Biochemist: The target is an AMP-binding enzyme C-terminal domain-containing protein from Nematostella vectensis.

Target sequence: MNDDDFGELSVVPGCEVKIVGDGDEVVPRGTPGEICVRSAMVFSEYVGNPEATKQAKTATGWFRLGDIGVMNESGKVKVLGRKKDFIKRATLKISSLQIEKVILGHADVSDAVVFGVPDQQLHEEICACVILKAANNDRGLEVRLAELEAWCSEQFPPEADGLSLKPRYMLLVKTFPSGNTGKVDRQAMRDLAMQKLGISG

Starting binder sequence: GRRIENVRADDDGIIIIRAGDYDDFESFIKFFFNFVKAVKKYYKDDDDDDDEDEDKAMFKVFLIFFNAYKNR

Structure prediction before any mutation:
């Protein structure tokens, strides 16, 4: 395996892999979707917990890995990330973490969390919650925020279909809710954002 | 519907921006003034500024957004 194969999976004898969409239909090669695996080595005795194994297994014996991947023409699967970290917009799977990475590249941004929120037309739209660095007296908040907004337009230009990866919604917040571990509680942040946006998804 | 305002601030000190196209100059001007209104609501919870500093900042914000509008 070389650098091009990092994160790729090969089909081994006795093991089947498929990439599925939301309706459990197999999607075309090159289209991202959820990775499912099926093996003659059933996990029921393997984990020592048959009830947990059944929950992971479909009625047809397929296991959902909880990852998003893409299969190429040679049958290799590239893992793209955890399903929970993707936004489904107009049938596309968009990495929320990649958008976060771009926004965090701005010098005035202290932290950013990106997730999908319900959208009637596109299923989900992109929402970013942003914390700016500590204020100073040299530039007012209005200028700082306007510069960030313009900068995001530059970083996320429209694609050929007229859509862009620029977040449809941006919330400037002072803090993020923390979970039990002190890490950002992304679900709580999403719930708060939906409340502020008036989205009842 | 409820989200016809493209920029606003709430009572919890959160500024909400809905990205939108500047379809024409009227919608650009509305976005600009909603933006300034939202930031002033948030900013007044922290401090009072004199009117000269607000005018300078408002003009700079206008130029930033107008450049984006012009290049759309």
């Amino acid at each position: 395996m070389n650098d091009d194969d990092f994160g790729e999976l090969s089909v081994v004898p006795g093991c089947e892999v498929k990439i599925v969409g939301d309706g459990d239909e197999v999607v075309p090669r090159g289209t991202p979707g959820e990775i499912c695996v099926r093996s003659a080595m059933v996990f029921s005795e393997y984990v020592g917990n048959p009830e947990a194994t059944k929950q992971a297994k479909t009625a047809t014996g397929w296991f959902r890995l909880g990852d998003i991947g893409v299969m190429n023409e040679s049958g290799k699967v590239k893992v793209l990330g955890r399903k929970k970290d993707f936004i489904k917009r107009a049938t596309l799977k968009i990495s929320s973490l990649q958008i976060e990475k771009v926004i965090l590249g701005h010098a005035d941004v202290s932290d950013a969390v990106v997730f999908g929120v319900p959208d009637q037309q596109l299923h989900e739209e992109i929402c970013a919650c942003v914390i700016l660095k500590a204020a100073n007296n040299d530039r007012g908040l209005e200028v700082r925020l306007a510069e960030l907004e313009a900068w995001c337009s530059e970083q996320f230009p429209p694609e050929a279909d007229g859509l862009s990866l620029k977040p449809r919604y941006m919330l400037l917040v002072k803090t993020f809710p923390s979970g039990n571990t002190g890490k950002v509680d992304r679900q709580a942040m999403r719930d708060l954002a939906m409340q502020k946006l008036g989205i009842s998804g | 519907g409820r989200r016809i305002e493209n920029v606003r601030a709430d009572d919890d000190g959160i500024i909400i921006i809905r990205a939108g196209d500047y379809d024409d100059f009227e919608s650009f001007i509305k976005f600009f003034f909603n933006f300034v209104k939202a930031v002033k609501k948030y900013y007044k919870d922290d401090d009072d500024d004199d009117d000269e500093d607000e005018d300078k900042a408002m003009f700079k914000v206008f130029l930033i957004f107008f450049n984006a509008y012009k290049n759309r």

Structural biologist: Nothing here is measured, so every structure and every effect on binding is a model's prediction.

Biochemist: What does the swap V61A do to the binder?

Structural biologist: It is computed to be favorable, and this variant becomes the reference. In the binder's second helix, Val61 rests against the target's Glu142, Val143 and Ala146, whereas alanine reaches only Glu142. The binder's Ile17 and Phe35 also lose some packing, so the contacts don't explain the gain.

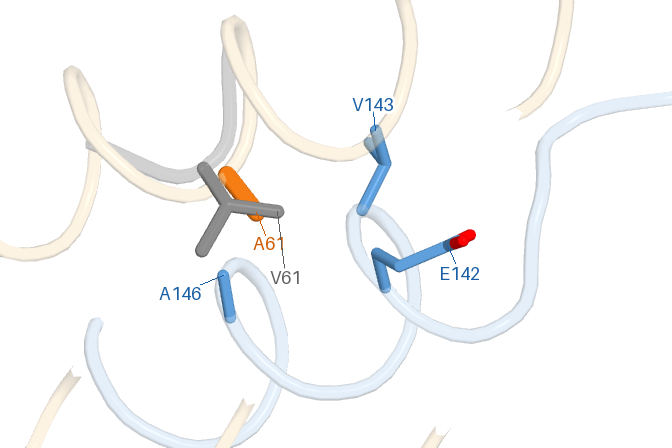
V61A beside target Glu142, Val143 and Ala146, with the old side chain gray, the new one orange and target residues blue. Throughout, dashed lines are the polar contacts of just the one model drawn; some don't hold up in repeat predictions, and the text doesn't count them.

Biochemist: How does I15L fare?

Structural biologist: It is predicted to impair binding severely, leaving no reliable pose. Ile15, in the binder's second strand, touches target Leu145 and forms a backbone hydrogen bond with Leu172. Leucine is similarly hydrophobic, but isoleucine's branching next to the backbone suits strands, which may matter here.

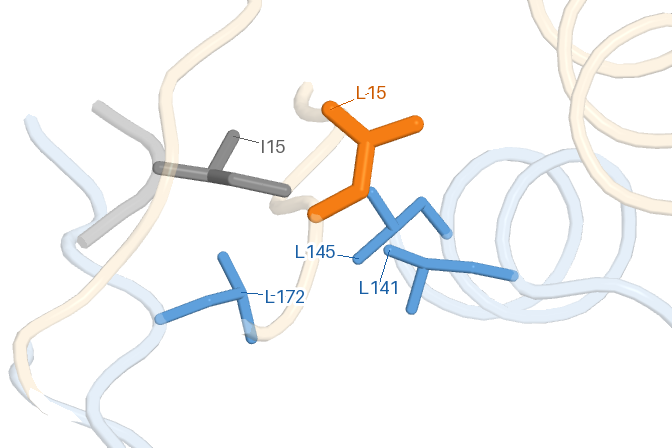
I15L overlaid on the reference pose, near target Leu141, Leu145 and Leu172.

Biochemist: And R8E/Y22F/Y43K/A57Q?

Structural biologist: The modelled interface improves, making this the reference. In the binder's first helix, Lys43 trades tyrosine's contacts with target Leu141 for a salt bridge to Glu142. In the second, Ala57 touches only Glu142, while Gln57 also reaches Arg139, Gly140 and Val143 and hydrogen-bonds to the Gly140 backbone. Glu8 gives up arginine's hydrogen bond to the target's Lys196 backbone, and loop position 22 stays off the interface. The new polar contacts plausibly help, but no swap is isolated.

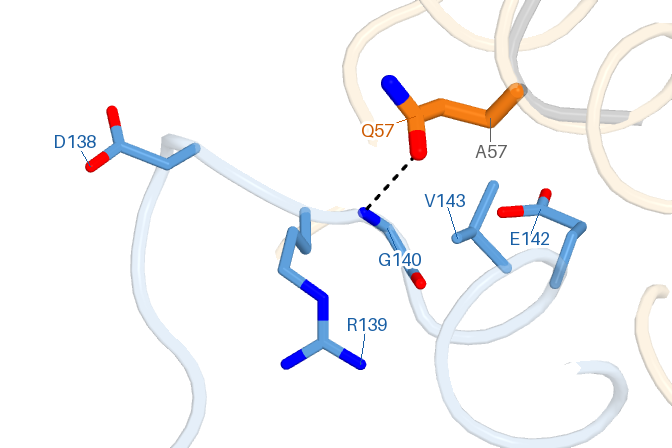
A57Q with target Asp138, Arg139, Gly140, Glu142 and Val143.

Biochemist: What about I4N?

Structural biologist: It is computed to be neutral, so the reference stands. The binder's Ile4 lies in a loop without lasting target contact, and asparagine only grazes target Leu197.

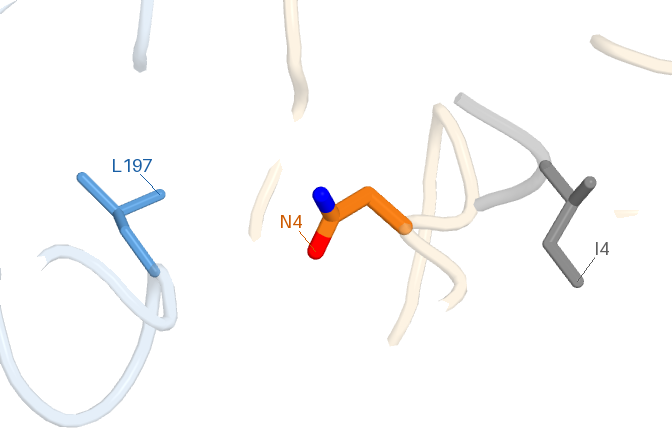
I4N near target Leu197, with the old binder overlaid on the new pose.

Biochemist: What comes of I16T/A19V/Q57E/M58E?

Structural biologist: The modelled interface deteriorates sharply, and the binder's placement becomes uncertain. In the reference, its strand residue Ile16 lies against target Leu171 and Lys196, Ala19 hydrogen-bonds to Arg168, and Gln57 and Met58 both touch Glu142. Putting glutamates beside that acidic residue could cause repulsion, though the polar threonine or bulkier valine could also be responsible.

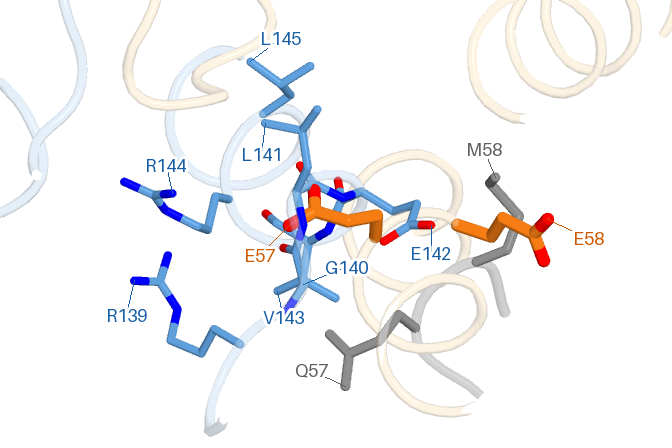
Q57E/M58E overlaid on the reference pose, beside target residues Arg139 through Leu145.

Biochemist: Where does G13E/I15M/Y42R/D45E lead?

Structural biologist: It is computed to be strongly unfavorable, with no dependable pose. The binder's Gly13 and Ile15 sit by target Leu172, Tyr42 packs against Leu141 and Lys174, and loop residue Asp45 brushes Lys174. Arginine would bring positive charge near that lysine, and methionine lacks isoleucine's branching, but the causes can't be separated.

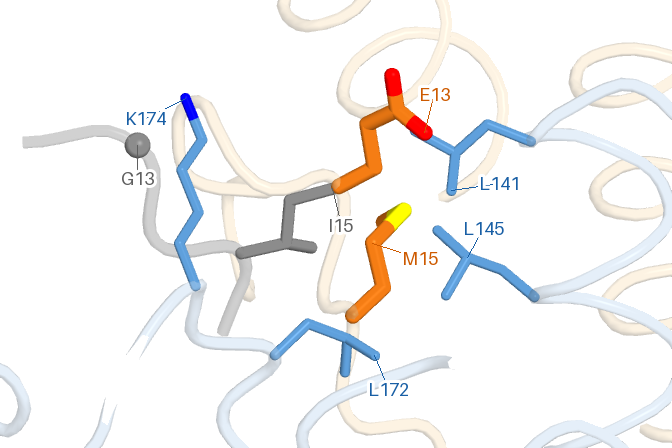
I15M/G13E overlaid on the reference pose, near target Leu141, Leu145, Leu172 and Lys174.

Biochemist: Take D10L/Y42M/Q57E/M58F.

Structural biologist: Predicted binding is badly impaired, and no trustworthy pose emerges. Leucine cannot keep the salt bridge from Asp10, in the binder's first strand, to target Lys196. The variant also removes the Tyr42 ring and puts glutamate and a bulky phenylalanine near target Glu142. Any of these could contribute.

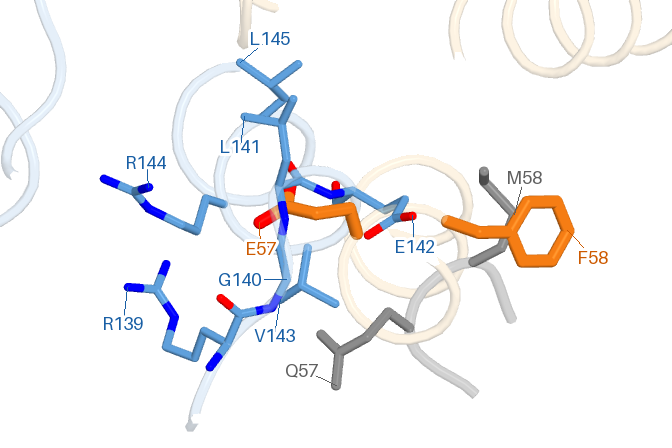
Q57E/M58F overlaid on the reference pose, beside target residues Arg139 through Leu145.

Biochemist: What happens with D12A/K43R?

Structural biologist: The modelled interface deteriorates greatly, leaving the pose unresolved. The binder's loop residue Asp12 forms a salt bridge with target Lys196, and Lys43 forms one with Glu142. Arginine keeps its charge while alanine has none, so losing Asp12 is the simpler explanation, though an unproven one.

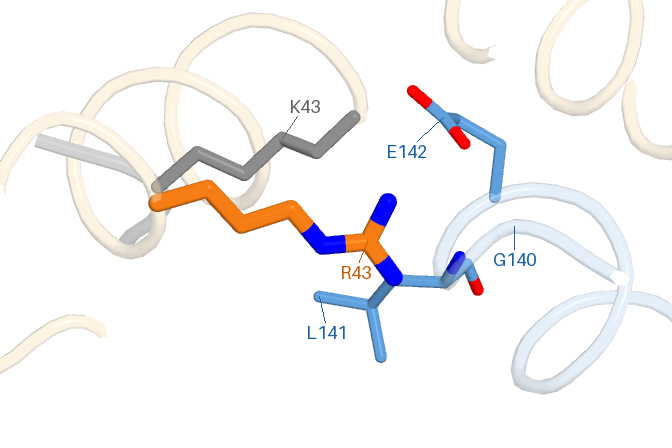
K43R overlaid on the reference pose, near target Gly140, Leu141 and Glu142.

Biochemist: And G13A alone?

Structural biologist: It is computed to be highly unfavorable, with no convincing pose. Gly13 begins the binder's second strand and only skims target Leu172 and Lys174. Since an added methyl group is enough, I infer that the site needs glycine's small size or backbone freedom. That could also account for the variant containing G13E.

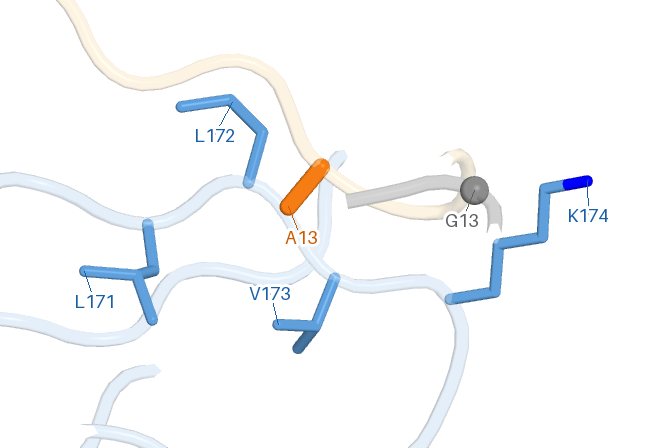
G13A overlaid on the reference pose, beside target Leu171, Leu172, Val173 and Lys174.

Biochemist: How about D12S/G13A/I16V/Q57R?

Structural biologist: This is predicted to impair binding heavily, again without a reliable pose. Ser12 lacks the charge that pairs with target Lys196, Val16 offers Leu171 less surface, and Arg57 replaces the glutamine bonded to Gly140. Because G13A is so damaging alone, we learn little about the others.

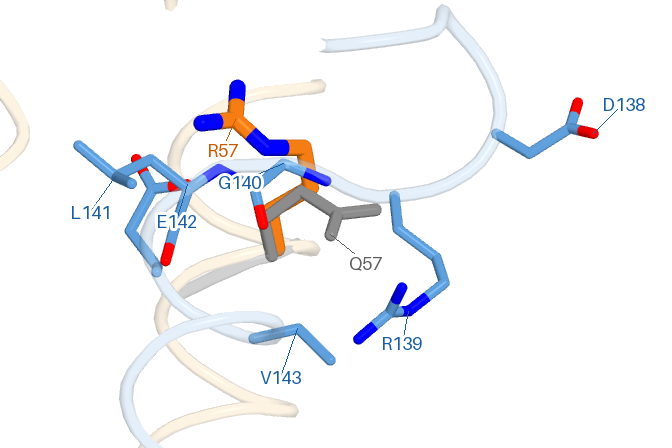
Q57R overlaid on the reference pose, beside target residues Asp138 through Val143.

Biochemist: What is the result for I17M/D24T/F35L/D48E?

Structural biologist: The modelled interface deteriorates markedly. The binder's Met17 keeps the backbone hydrogen bond to target Met170. In the first helix, Leu35 retains phenylalanine's contact with Leu145 but not with Glu142, and Gln57 slips away from Arg139 and Glu142. Loop positions 24 and 48 stay clear of the target. Looser packing around Glu142 may be the cost, even though binder Ile15 gains contact with Leu145.

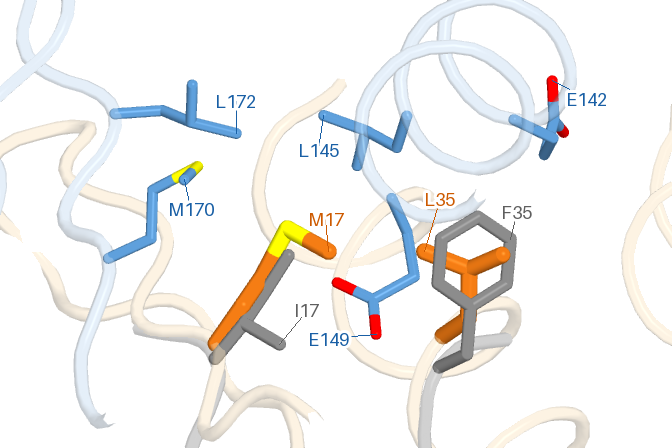
I17M/F35L with target Glu142, Leu145, Glu149, Met170 and Leu172.

Biochemist: What does D10Q/D45K/E54A/Q57Y give?

Structural biologist: It is computed to be very unfavorable, and the pose is uncertain. Ala54 removes a binder charge near the like-charged target Glu142, which might seem helpful. But Gln10 cannot form the salt bridge to Lys196, Lys45 puts positive charge by Lys174, and Tyr57 replaces a glutamine fitted against Gly140. Their individual effects are unknown.

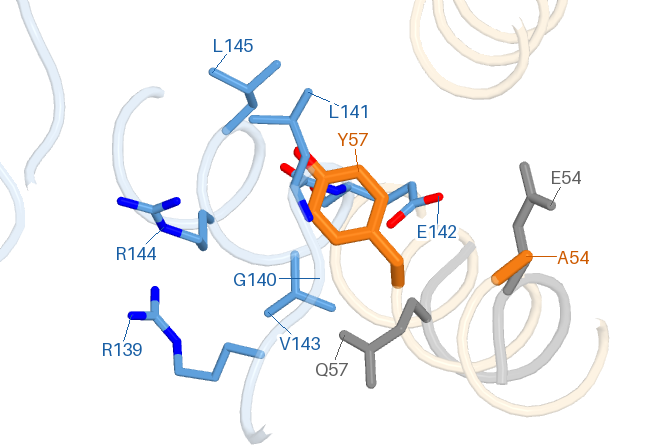
Q57Y/E54A overlaid on the reference pose, beside target residues Arg139 through Leu145.

Biochemist: And I17D?

Structural biologist: Predicted binding is drastically impaired, with no credible pose. The binder's Ile17 pairs its backbone with target Met170. Aspartate is a poor strand former and brings charge to a largely hydrophobic patch, either of which could disrupt that pairing.

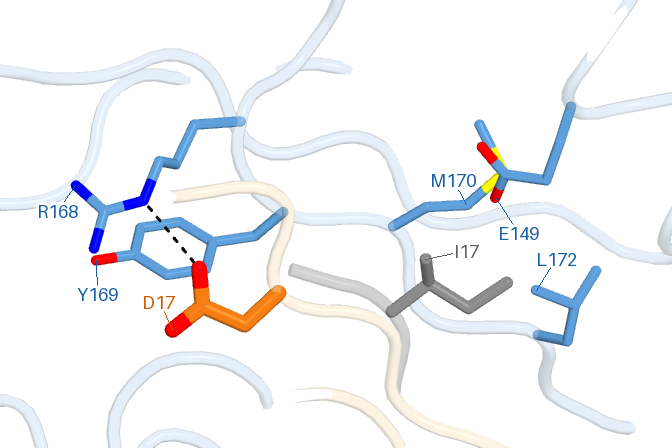
I17D with target Glu149, Arg168, Tyr169, Met170 and Leu172.

Biochemist: How does V36I/F65L turn out?

Structural biologist: It is predicted to improve binding and becomes the reference. In the binder's first helix, Ile36 reaches target Glu142, which valine does not. In the second, Leu65 keeps phenylalanine's contacts with Ala146 and Glu149. Binder Met58 loses Glu142, but Ile15 and Ile17 now pack against Leu145, and Ile17 against Met170 too. The pair may let the strand settle closer, though neither swap can be credited alone.

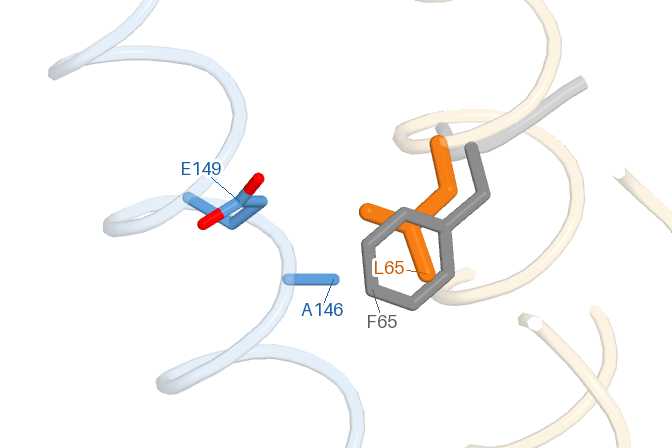
F65L beside target Ala146 and Glu149.

Biochemist: What does I4N do on this reference?

Structural biologist: The modelled interface is essentially unchanged, and the swap is not kept. This time the binder's Ile4 grazes target Leu197 and asparagine makes no lasting contact, suggesting that this touch matters little.

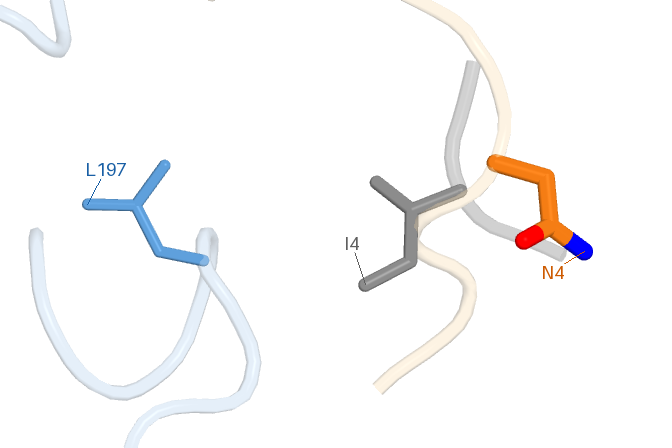
I4N near target Leu197.

Biochemist: Which design is best overall?

Structural biologist: The one carrying R8E/Y22F/V36I/Y43K/A57Q/V61A/F65L. Its predicted binding is far better than the starting design's, and its interface is modelled with confidence.

Final binder sequence: GRRIENVEADDDGIIIIRAGDFDDFESFIKFFFNFIKAVKKYKKDDDDDDDEDEDKQMFKAFLILFNAYKNR

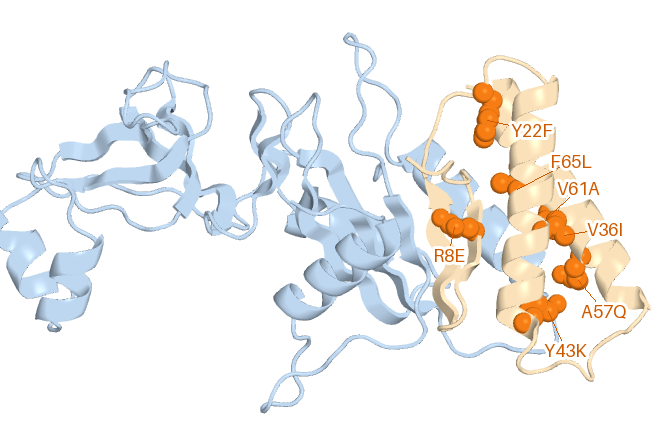
The final complex, with the target pale blue, the binder pale orange and side chains that differ from the start as orange spheres.

Biochemist: So what does this target want from a binder?

Structural biologist: The predictions favor a binder strand whose backbone pairs with target Arg168, Met170 and Leu172, with glycine at 13 and isoleucines at 14 through 17 covering target Leu145, Leu171 and their neighbors. The binder's Asp10 and Asp12 complement target Lys196.

Against the target's helix, the favored binder has aromatic Phe35 and Tyr42, aliphatic Ile36 and Leu65, and a small Ala61. Its Lys43 pairs with target Glu142, and Gln57 hydrogen-bonds to Gly140. Apart from Ala61, these helix preferences are not tested singly.

The clearest things to avoid are alanine at binder position 13, leucine at 15 and aspartate at 17. Removing the acids at 10 or 12, or replacing Gln57, also looks risky, although that evidence comes only from combined swaps.